Interviewer: The target is the aspartate carbamoyltransferase catalytic chain from Burkholderiaceae, possibly one domain of it: MASNMKLFRATQQTLLREAMSQLEMTREEFAARLSVSRRTLDKWLLPSESSDFRALPEMGRAYIQEILTWHSVDSSASNR
The starting antibody, VH and VL, each numbered straight along its chain: VH: EVQLQQSGPGLVKPSQTLSLTCAISGDSITNFDYSWNWIRQSPSRGLEWLGRTEWDWFPYNDYAVSVKSRITINPDTSKNQFSLQLNSVTPEDTAVYYCARSDYYSDSDYYSEPLAVWGQGTMVTVSS VL: QAVVTQPASVSGSPGQSITISCTGTSSDVRYYDYVSWYQQHPGKAPKLIIYEVSKRPSGISYRFSGSKSGNTASLTISGLQAEDEANYYCSSGPFKVSFGGGTKVTVL

Modelled complex:
């Protein structure tokens, strides 16, 4: 609850980095998990003022938040 | 093996639209590992990257600043092709035009996009 | 002007080694860890011969090697042969592809 609310208002760069950290994934692994190129993930992580910055679509943000929600549920169940 | 086959007219009149097509065999235009580029070459400008299209959830396009106002690159997933349209051409647009597939190599914030597979080239002359 | 610069021409005799430089202007020298080299014979499309400074695609002769020092990448052709006579281009660009002006190699 608290970590998901913190990420709800985060920049796309913060959301992406936190997602990779929580899932314990490299950029290669996370791009594969999302079915996007490594190139797109790298451009999503660029500073917003970069001329090559690529905006994370709202559907993409929602998908990542859903992945994190299910990851935390599965982790809690597995600890039992 | 991936091959790129170009087609399109070699003569275009000033103020008209230059249109070229690149057909892909041995790979898919929707393969998100790769980008699909147009490059041109002339004696006065050398090699000049014009832009690319790539598929990553959505089609994305990037264009060189020098041609951004006049260029369109369109993927056609049903024909496995991508096109170049360059509007309002002048004799300065006379060049050999190439399509190419690029790879992507990265280390966090640094990367290159080598052009590993090239089409055969199309000489386009802009003249009355 | 291109982000990277090359000499206009380089020549050598058969069997010799020659080196082509590709010099950038950025103080962040990590950009030059991703230089690529292309060979182009007259009337042909460019062919990728080196990527990531020193890696060869499948089918490229070991006579072609690459290196980097600071903001300068180098292509070395050892055992120079007549068929190596061509134009050579380096490329760099963190986001958009930028080509050098090209180097004509002449085999004497």
């Amino acid at each position: 609850m608290a970590s998901n609310m913190k990420l709800f208002r985060a920049t796309q760069q913060t959301l992406l980095r936190e997602a990779m950290s929580q899932l314990e994934m490299t950029r290669e692994e996370f791009a594969a998990r999302l079915s996007v190129s490594r190139r797109t993930l790298d451009k999503w992580l660029l500073p917003s003022e970069s001329s090559d910055f690529r905006a994370l679509p709202e559907m993409g943000r929602a998908y990542i938040q859903e992945i994190l929600t299910w990851h935390s549920v599965d982790s809690s169940a597995s600890n039992r | 093996e991936v091959q790129l086959q170009q087609s399109g007219p070699g003569l275009v009149k000033p103020s008209q639209t230059l249109s070229l097509t690149c057909a892909i065999s041995g790979d898919s235009i929707t393969n998100f590992d790769y980008s699909w580029n147009w490059i041109r070459q002339s004696p006065s400008r050398g090699l000049e990257w014009l832009g690319r299209t790539e598929w990553d959830w959505f089609p994305y396009n990037d264009y060189a600043v020098s041609v951004k106002s006049r260029i369109t690159i369109n993927p056609d997933t049903s024909k496995n092709q991508f096109s170049l349209q360059l509007n309002s051409v002048t004799p300065e647009d006379t060049a050999v035009y190439y399509c190419a597939r690029s790879d992507y190599y990265s280390d966090s914030d640094y990367y290159s996009e080598p052009l590993a597979v090239w089409g055969q080239g199309t000489m386009v002359t802009v003249s009355s | 002007q291109a982000v990277v610069t090359q000499p206009a021409s380089v020549s050598g005799s058969p069997g010799q080694s020659i080196t082509i430089s590709c010099t950038g202007t950025s103080s962040d020298v990590r950009y030059y860890d991703y230089v690529s080299w292309y060979q182009q014979h007259p009337g042909k499309a460019p062919k990728l011969i080196i990527y990531e400074v020193s890696k060869r695609p499948s089918g490229i002769s070991y006579r072609f090697s690459g290196s980097k020092s600071g903001n300068t990448a180098s292509l070395t052709i050892s055992g120079l042969q007549a068929e190596d006579e061509a134009n050579y281009y380096c490329s760099s660009g963190p986001f958009k592809v930028s080509f050098g002006g090209g180097t004509k190699v002449t085999v004497l």

Designer: The structures and binding effects discussed here are all computed, presumably reasonable estimates from a structure prediction model, and none has been measured.

Interviewer: The first candidate carries VL Pro94Lys. Pro94 sits in the third VL loop and has no steady contact with the target. Choose a label: beneficial, detrimental or neutral?

Designer: Neutral, by prediction. Lys94 finds no steady target contact either, which probably explains why so little changes. The working design stays as it was.

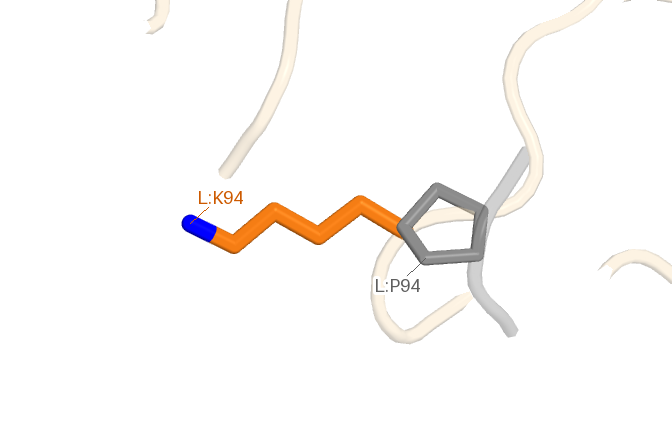
VL Pro94Lys, with the old side chain in gray and the new one in orange; no target residue (these are drawn in blue) is close enough to appear. Only one of the repeated predictions is pictured each time, with dashes for its possible hydrogen bonds; the text follows the consensus of the predictions, so the two can differ.

Interviewer: Next is VH Ser106Asn, in the third VH loop. Ser106 hydrogen-bonds to target Asp42. Suppose someone swapped in the asparagine. Would that be an upgrade for binding?

Designer: No, a predicted downgrade, so Ser106 stays. Asn106 still hydrogen-bonds to Asp42, but nearby VH Asp109 loses its salt bridge with target Arg27. Asparagine is larger than serine, and the extra bulk may disturb the loop.

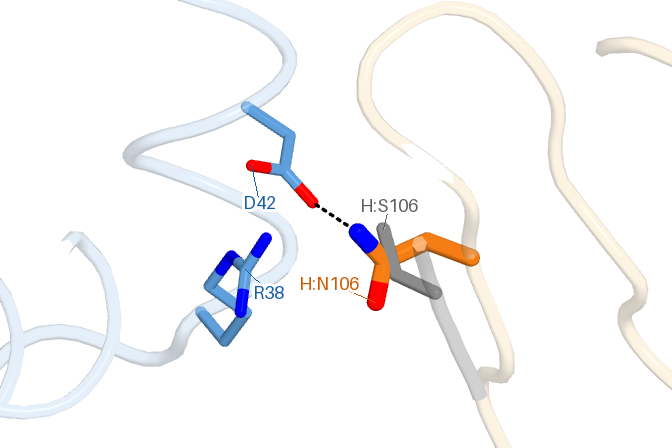
VH Ser106Asn beside target residues Arg38 and Asp42.

Interviewer: Two mutations together now, VH Tyr104Phe and VH Ser106Gly. Tyr104 packs against target Arg38 and Arg39 and hydrogen-bonds to Asp42, the same residue Ser106 bonds. Would this variant hurt the grip on the target?

Designer: Yes, it is predicted to weaken binding severely, and the working design is unchanged. The model no longer places this antibody dependably on the target, so there are no new contacts to read. Both mutations remove a hydroxyl group that had bonded to Asp42, a likely reason, though the pair can't show which loss matters more.

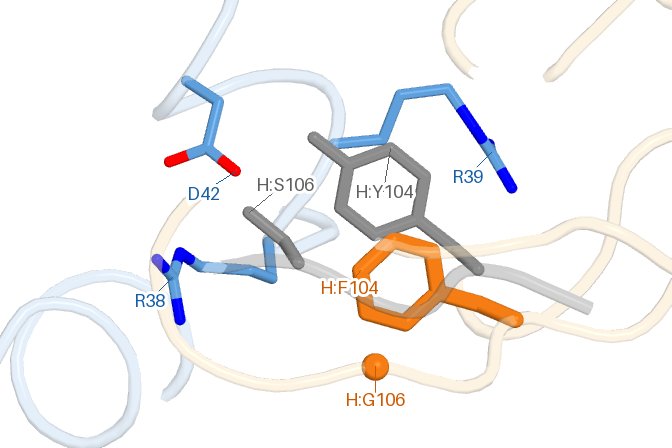
VH Tyr104Phe and Ser106Gly near target residues Arg38, Arg39 and Asp42.

Interviewer: Another pair, in the first VH loop: VH Phe32Ile and VH Ser35Gly. Phe32 packs on target Ser35, Val36 and Ser37, and its backbone hydrogen-bonds to Arg39. VH Ser35 only grazes Arg39. Would the pair help or hurt the interaction?

Designer: Hurt, and by a wide margin in the predictions. Neither mutation is kept. Again the model finds no placement it can trust. Isoleucine lacks the aromatic ring that covered the target's Ser35 to Ser37 stretch, which may contribute, but the two changes can't be separated here.

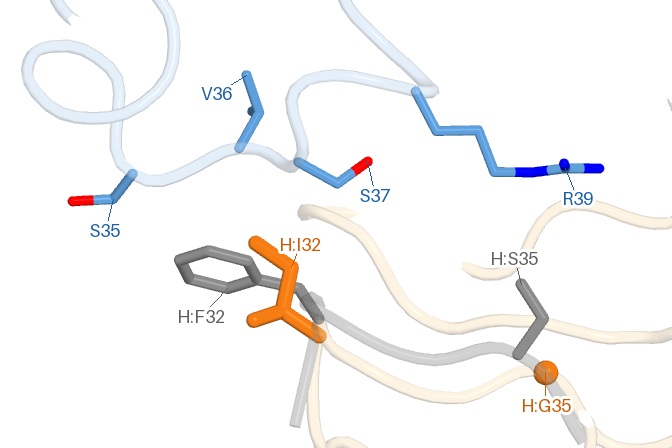
VH Phe32Ile and Ser35Gly near target residues Ser35, Val36, Ser37 and Arg39.

Interviewer: In the second VH loop, Tyr60 packs on target Arg54. The candidate is VH Tyr60Lys. Relative to the working design, would predicted binding go up or down?

Designer: Down, most likely, and by a lot, so Tyr60 remains. The predicted complex loses its dependable arrangement. Lysine puts a positive charge where the target already has one, on Arg54, and repulsion is a plausible cause.

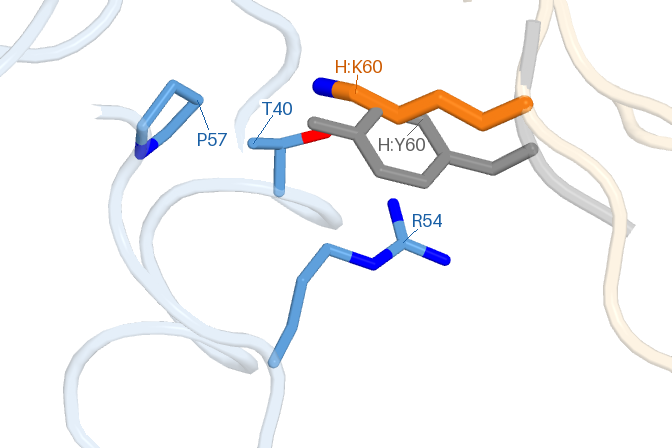
VH Tyr60Lys near target residues Thr40, Arg54 and Pro57.

Interviewer: Now VH Asp56Ile, in the same loop. Asp56 packs on target Val36, Ser37 and Thr40, hydrogen-bonds to Ser37 and Thr40, and forms a salt bridge with Arg39. Does the mutation cost anything in predicted binding?

Designer: Yes, a large predicted loss, and the aspartate stays. No reliable pose survives from which to list new contacts. Isoleucine's side chain has no charge and can't hydrogen-bond, so it probably can't replace those polar interactions.

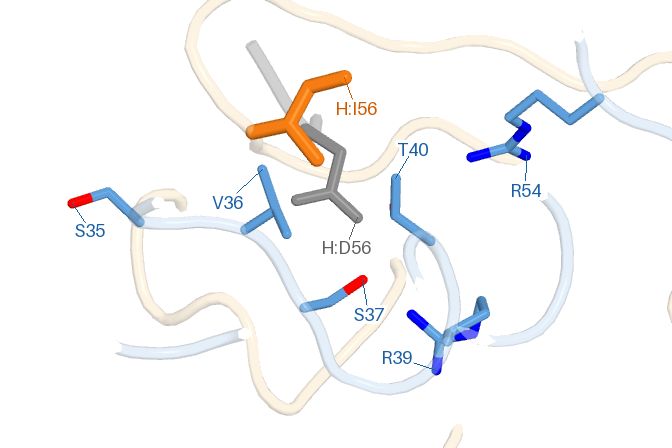
VH Asp56Ile near target residues Ser35, Val36, Ser37, Arg39, Thr40 and Arg54.

Interviewer: Back to the first VH loop for VH Tyr34Gln. Tyr34 makes only slight contact with target Arg39. Beneficial, detrimental or neutral?

Designer: Detrimental, in the model's estimate, so the working design keeps Tyr34. Gln34 has no steady contact, and the surroundings rearrange. VH Glu113 gains a salt bridge with Arg39 while VH Asp56 loses its own. VH Asp33 bonds to the backbone of Arg38, but the Phe32 backbone bond to Arg39 goes. VH Trp57 picks up target Ser35 and lets go of Trp44. With gains and losses this mixed, the contacts don't settle the reason.

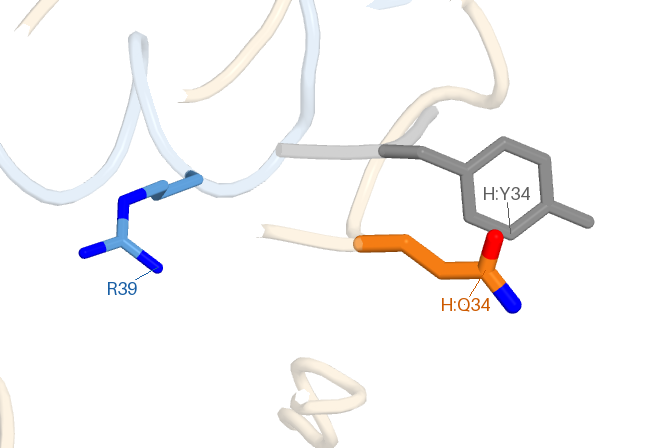
VH Tyr34Gln near target residue Arg39.

Interviewer: Its neighbor next, VH Ser35Gln. That serine also just grazes target Arg39. Suppose someone swapped in the glutamine. Would it be an upgrade?

Designer: No, a downgrade by prediction, and the serine is retained. Yet Gln35 packs on Arg39, and VL Lys96 gains a hydrogen bond to the backbone of target Ser51. The visible contacts improve while the predicted binding falls, so they don't explain the result.

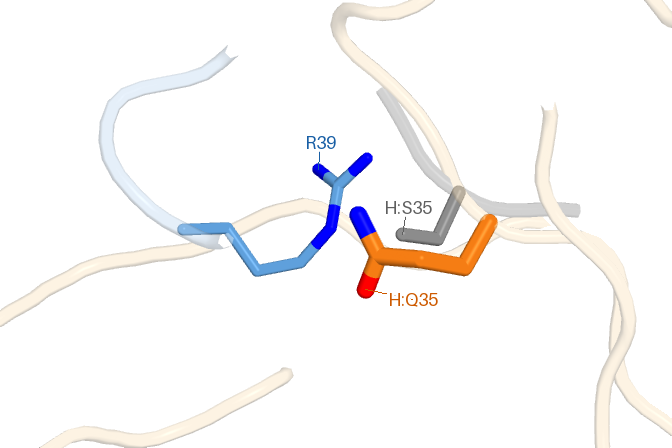
VH Ser35Gln near target residue Arg39.

Interviewer: In the third VH loop, Tyr111 brushes target Lys43. The candidate is VH Tyr111Gly. Would losing that side chain hurt the grip?

Designer: No, it is predicted to improve it, and Gly111 joins the working design. Gly111 has no steady contact itself. VH Glu113 now forms a salt bridge with Arg39, while VH Asp56 gives up its own. Removing a bulky side chain may give Glu113 room, but the same exchange accompanied the poorer Tyr34Gln, so it can't be the whole story.

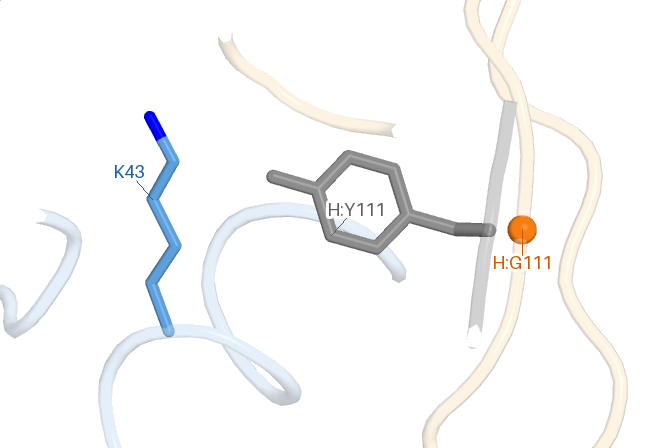
VH Tyr111Gly near target residue Lys43.

Interviewer: Starting from that version, two mutations: VH Glu113Asp and VL Pro94Arg. Glu113 packs on and salt-bridges Arg39; Pro94 still has no steady contact. Would the pair help or hurt?

Designer: Help, according to the predictions, and both are carried forward. Asp113 keeps the packing and the salt bridge. Arg94 forms a new one with target Asp42, a natural match of opposite charges. VH Asp109 also packs on Arg27, and VL Lys96 bonds to the Ser51 backbone, while VH Ser35 loses a hydrogen bond to Arg39. The new salt bridge is a likely contributor, but the credit can't be divided.

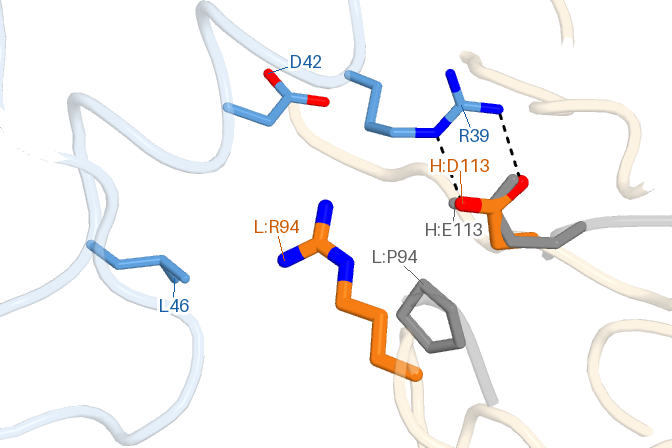
VH Glu113Asp and VL Pro94Arg near target residues Arg39, Asp42 and Leu46.

Interviewer: Now VH Trp57Asn, in the second VH loop. Trp57 packs on target Leu34, Val36, Trp44, Met59, Gly60 and Tyr63, and hydrogen-bonds to the backbone of Leu34 and Ser35. Would predicted binding rise or fall?

Designer: Fall, most likely, so the working design keeps Trp57. Asn57 retains only the bond to the Ser35 backbone. VH Phe58 loses its packing on Pro57 and Met59, though the backbones of VH Asp107 and Asp109 gain bonds to Arg38 and Arg27. Asparagine is small and polar, probably a poor substitute for a broad aromatic side chain on a largely nonpolar patch.

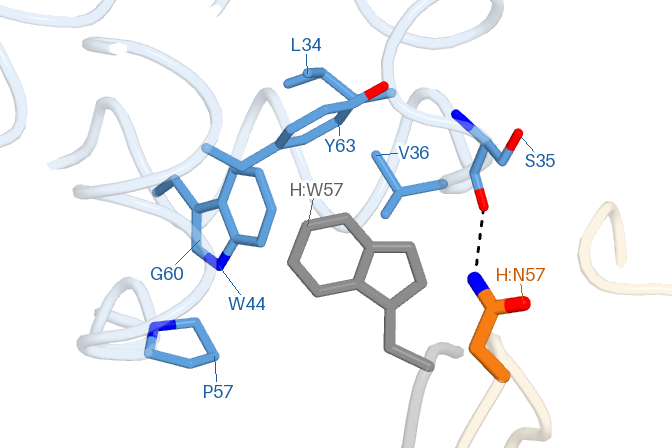
VH Trp57Asn near target residues Leu34, Ser35, Val36, Trp44, Pro57, Gly60 and Tyr63.

Interviewer: Right beside it, Phe58 packs on target Pro57 and Met59. Does VH Phe58Gln cost anything?

Designer: No real cost; predicted binding holds, and Phe58 is left in place. Gln58 only skims Pro57, and VH Glu54 loses a salt bridge with Lys43. The contacts look poorer and don't explain the steadiness, though the site seems tolerant.

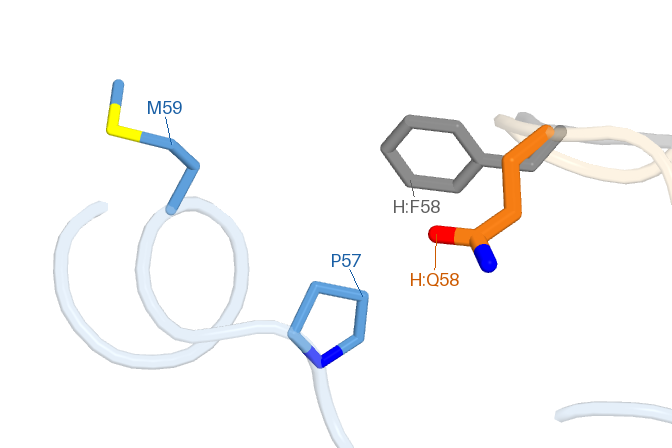
VH Phe58Gln near target residues Pro57 and Met59.

Interviewer: Position 56 again, this time VH Asp56Ser. In the current version Asp56 no longer bridges Arg39, but it still packs on Val36, Ser37 and Thr40 and hydrogen-bonds to Ser37 and Thr40. Which label?

Designer: Detrimental, by prediction, so the aspartate stays. Ser56 holds on to Thr40 but loses Ser37 and Val36. Nearby, VH Trp57 drops its bond to the Ser35 backbone and Phe58 its packing on Pro57. Serine is smaller and uncharged, and probably can't cover the same ground.

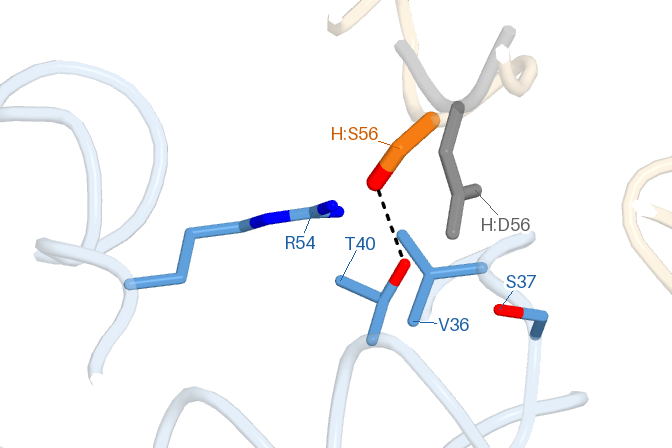
VH Asp56Ser near target residues Val36, Ser37, Thr40 and Arg54.

Interviewer: VH Pro114Ala, late in the third VH loop. Pro114 has no steady target contact. An upgrade?

Designer: Yes, a predicted upgrade, and Ala114 enters the working design. It touches nothing steadily either. The backbone of VH Asp107 gains a bond to Arg38, while the Phe32 backbone bond to Arg39 and the Asp109 packing on Arg27 disappear. That balance doesn't explain the gain.

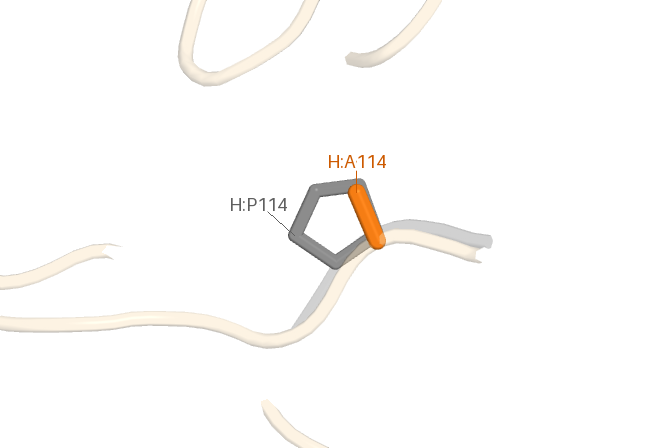
VH Pro114Ala, with no target residue close enough to be drawn.

Interviewer: A pair across both chains: VH Tyr60His and VL Val97Pro. Tyr60 packs on Arg54, and Val97 has no steady contact. Would they hurt the grip?

Designer: No, predicted binding should hold about steady, and neither is adopted. His60 still packs on Arg54, and Pro97 remains without steady contact. Histidine is also aromatic, which may be why it stands in for tyrosine where lysine does not.

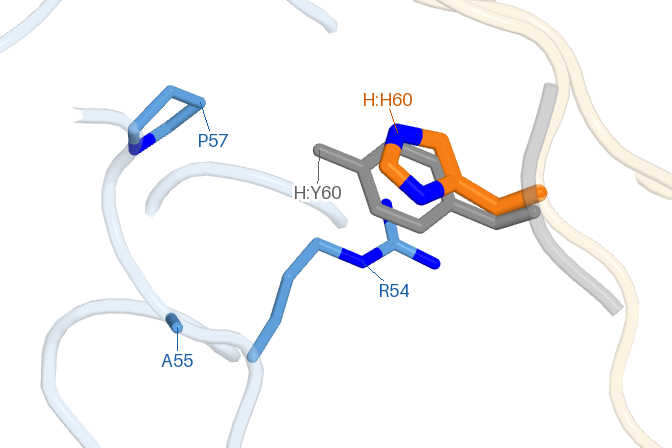
VH Tyr60His near target residues Arg54, Ala55 and Pro57.

Interviewer: And VH Tyr104Gly? Tyr104 packs on Arg38, Arg39 and Asp42, and hydrogen-bonds to Asp42. Help or hurt?

Designer: Hurt, with a large predicted loss, so Tyr104 stays. Gly104 barely reaches Arg38 and Arg39, and the Asp42 bond is gone. VH Phe32 loses Ser37, Glu54 loses Lys43, and Trp57 loses its bond to the Ser35 backbone. New contacts from VH Asp62 to Arg54 and VL Arg94 to Asp42 don't seem to make up for it. Glycine has no side chain to do tyrosine's work, the likely main reason.

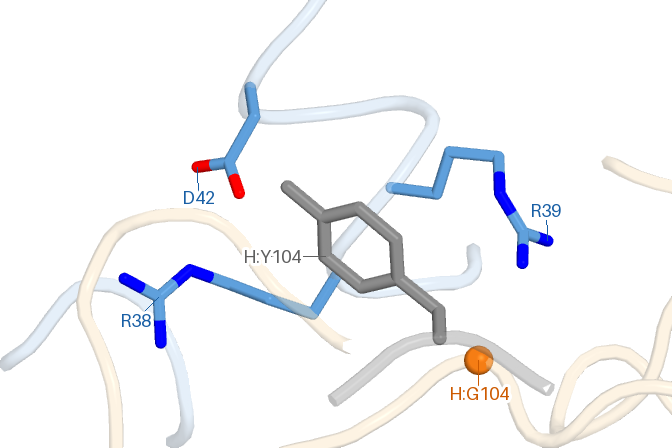
VH Tyr104Gly near target residues Arg38, Arg39 and Asp42.

Interviewer: So which design finishes best?

Designer: The one with VH Tyr111Gly, Glu113Asp and Pro114Ala plus VL Pro94Arg. It is predicted to bind far better than the start, with a confidently modelled interface.
Final VH and VL: VH: EVQLQQSGPGLVKPSQTLSLTCAISGDSITNFDYSWNWIRQSPSRGLEWLGRTEWDWFPYNDYAVSVKSRITINPDTSKNQFSLQLNSVTPEDTAVYYCARSDYYSDSDYGSDALAVWGQGTMVTVSS VL: QAVVTQPASVSGSPGQSITISCTGTSSDVRYYDYVSWYQQHPGKAPKLIIYEVSKRPSGISYRFSGSKSGNTASLTISGLQAEDEANYYCSSGRFKVSFGGGTKVTVL

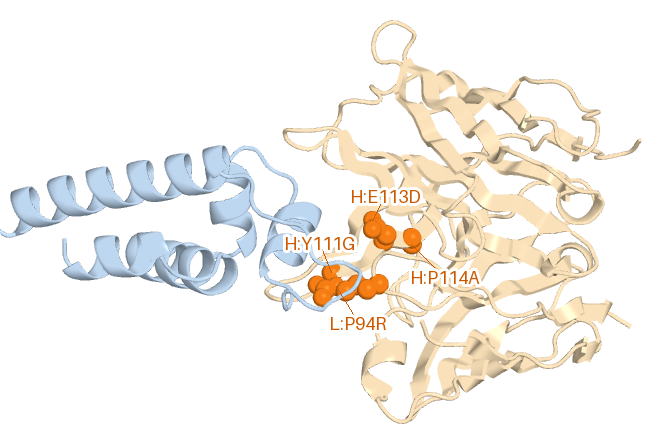
The whole final complex, target in pale blue and binder in pale orange, with the side chains that differ from the start as orange spheres.

Interviewer: What does this target want from a binder?

Designer: The predictions favor matching three kinds of surface. For the nonpolar patch around target Leu34, Trp44 and Tyr63, they favor a large aromatic at VH 57. For the polar stretch at Ser37 and Thr40, they favor aspartate at VH 56; isoleucine and serine both fare worse. Around Arg38, Arg39 and Asp42, they favor tyrosine at VH 104, with serine at VH 106 preferred to asparagine.

Charge should be complementary. An acid at VH 113 suits Arg39, and arginine at VL 94 can pair with Asp42, though the benefit of changing those two together remains shared. Lysine at VL 94, tried alone in the starting design, makes no such contact and no predicted difference.

Residues with little contact matter too. Glycine at VH 111 and alanine at VH 114 are favored, while VH Tyr34 and Ser35 are better left alone. VH 58 tolerates glutamine, and VH 60 seems to accept histidine, tested only alongside a VL change. What to avoid is lysine at VH 60, facing Arg54, or the loss of the side chain at VH 104. Phe32 looks useful, but no variant tests it alone.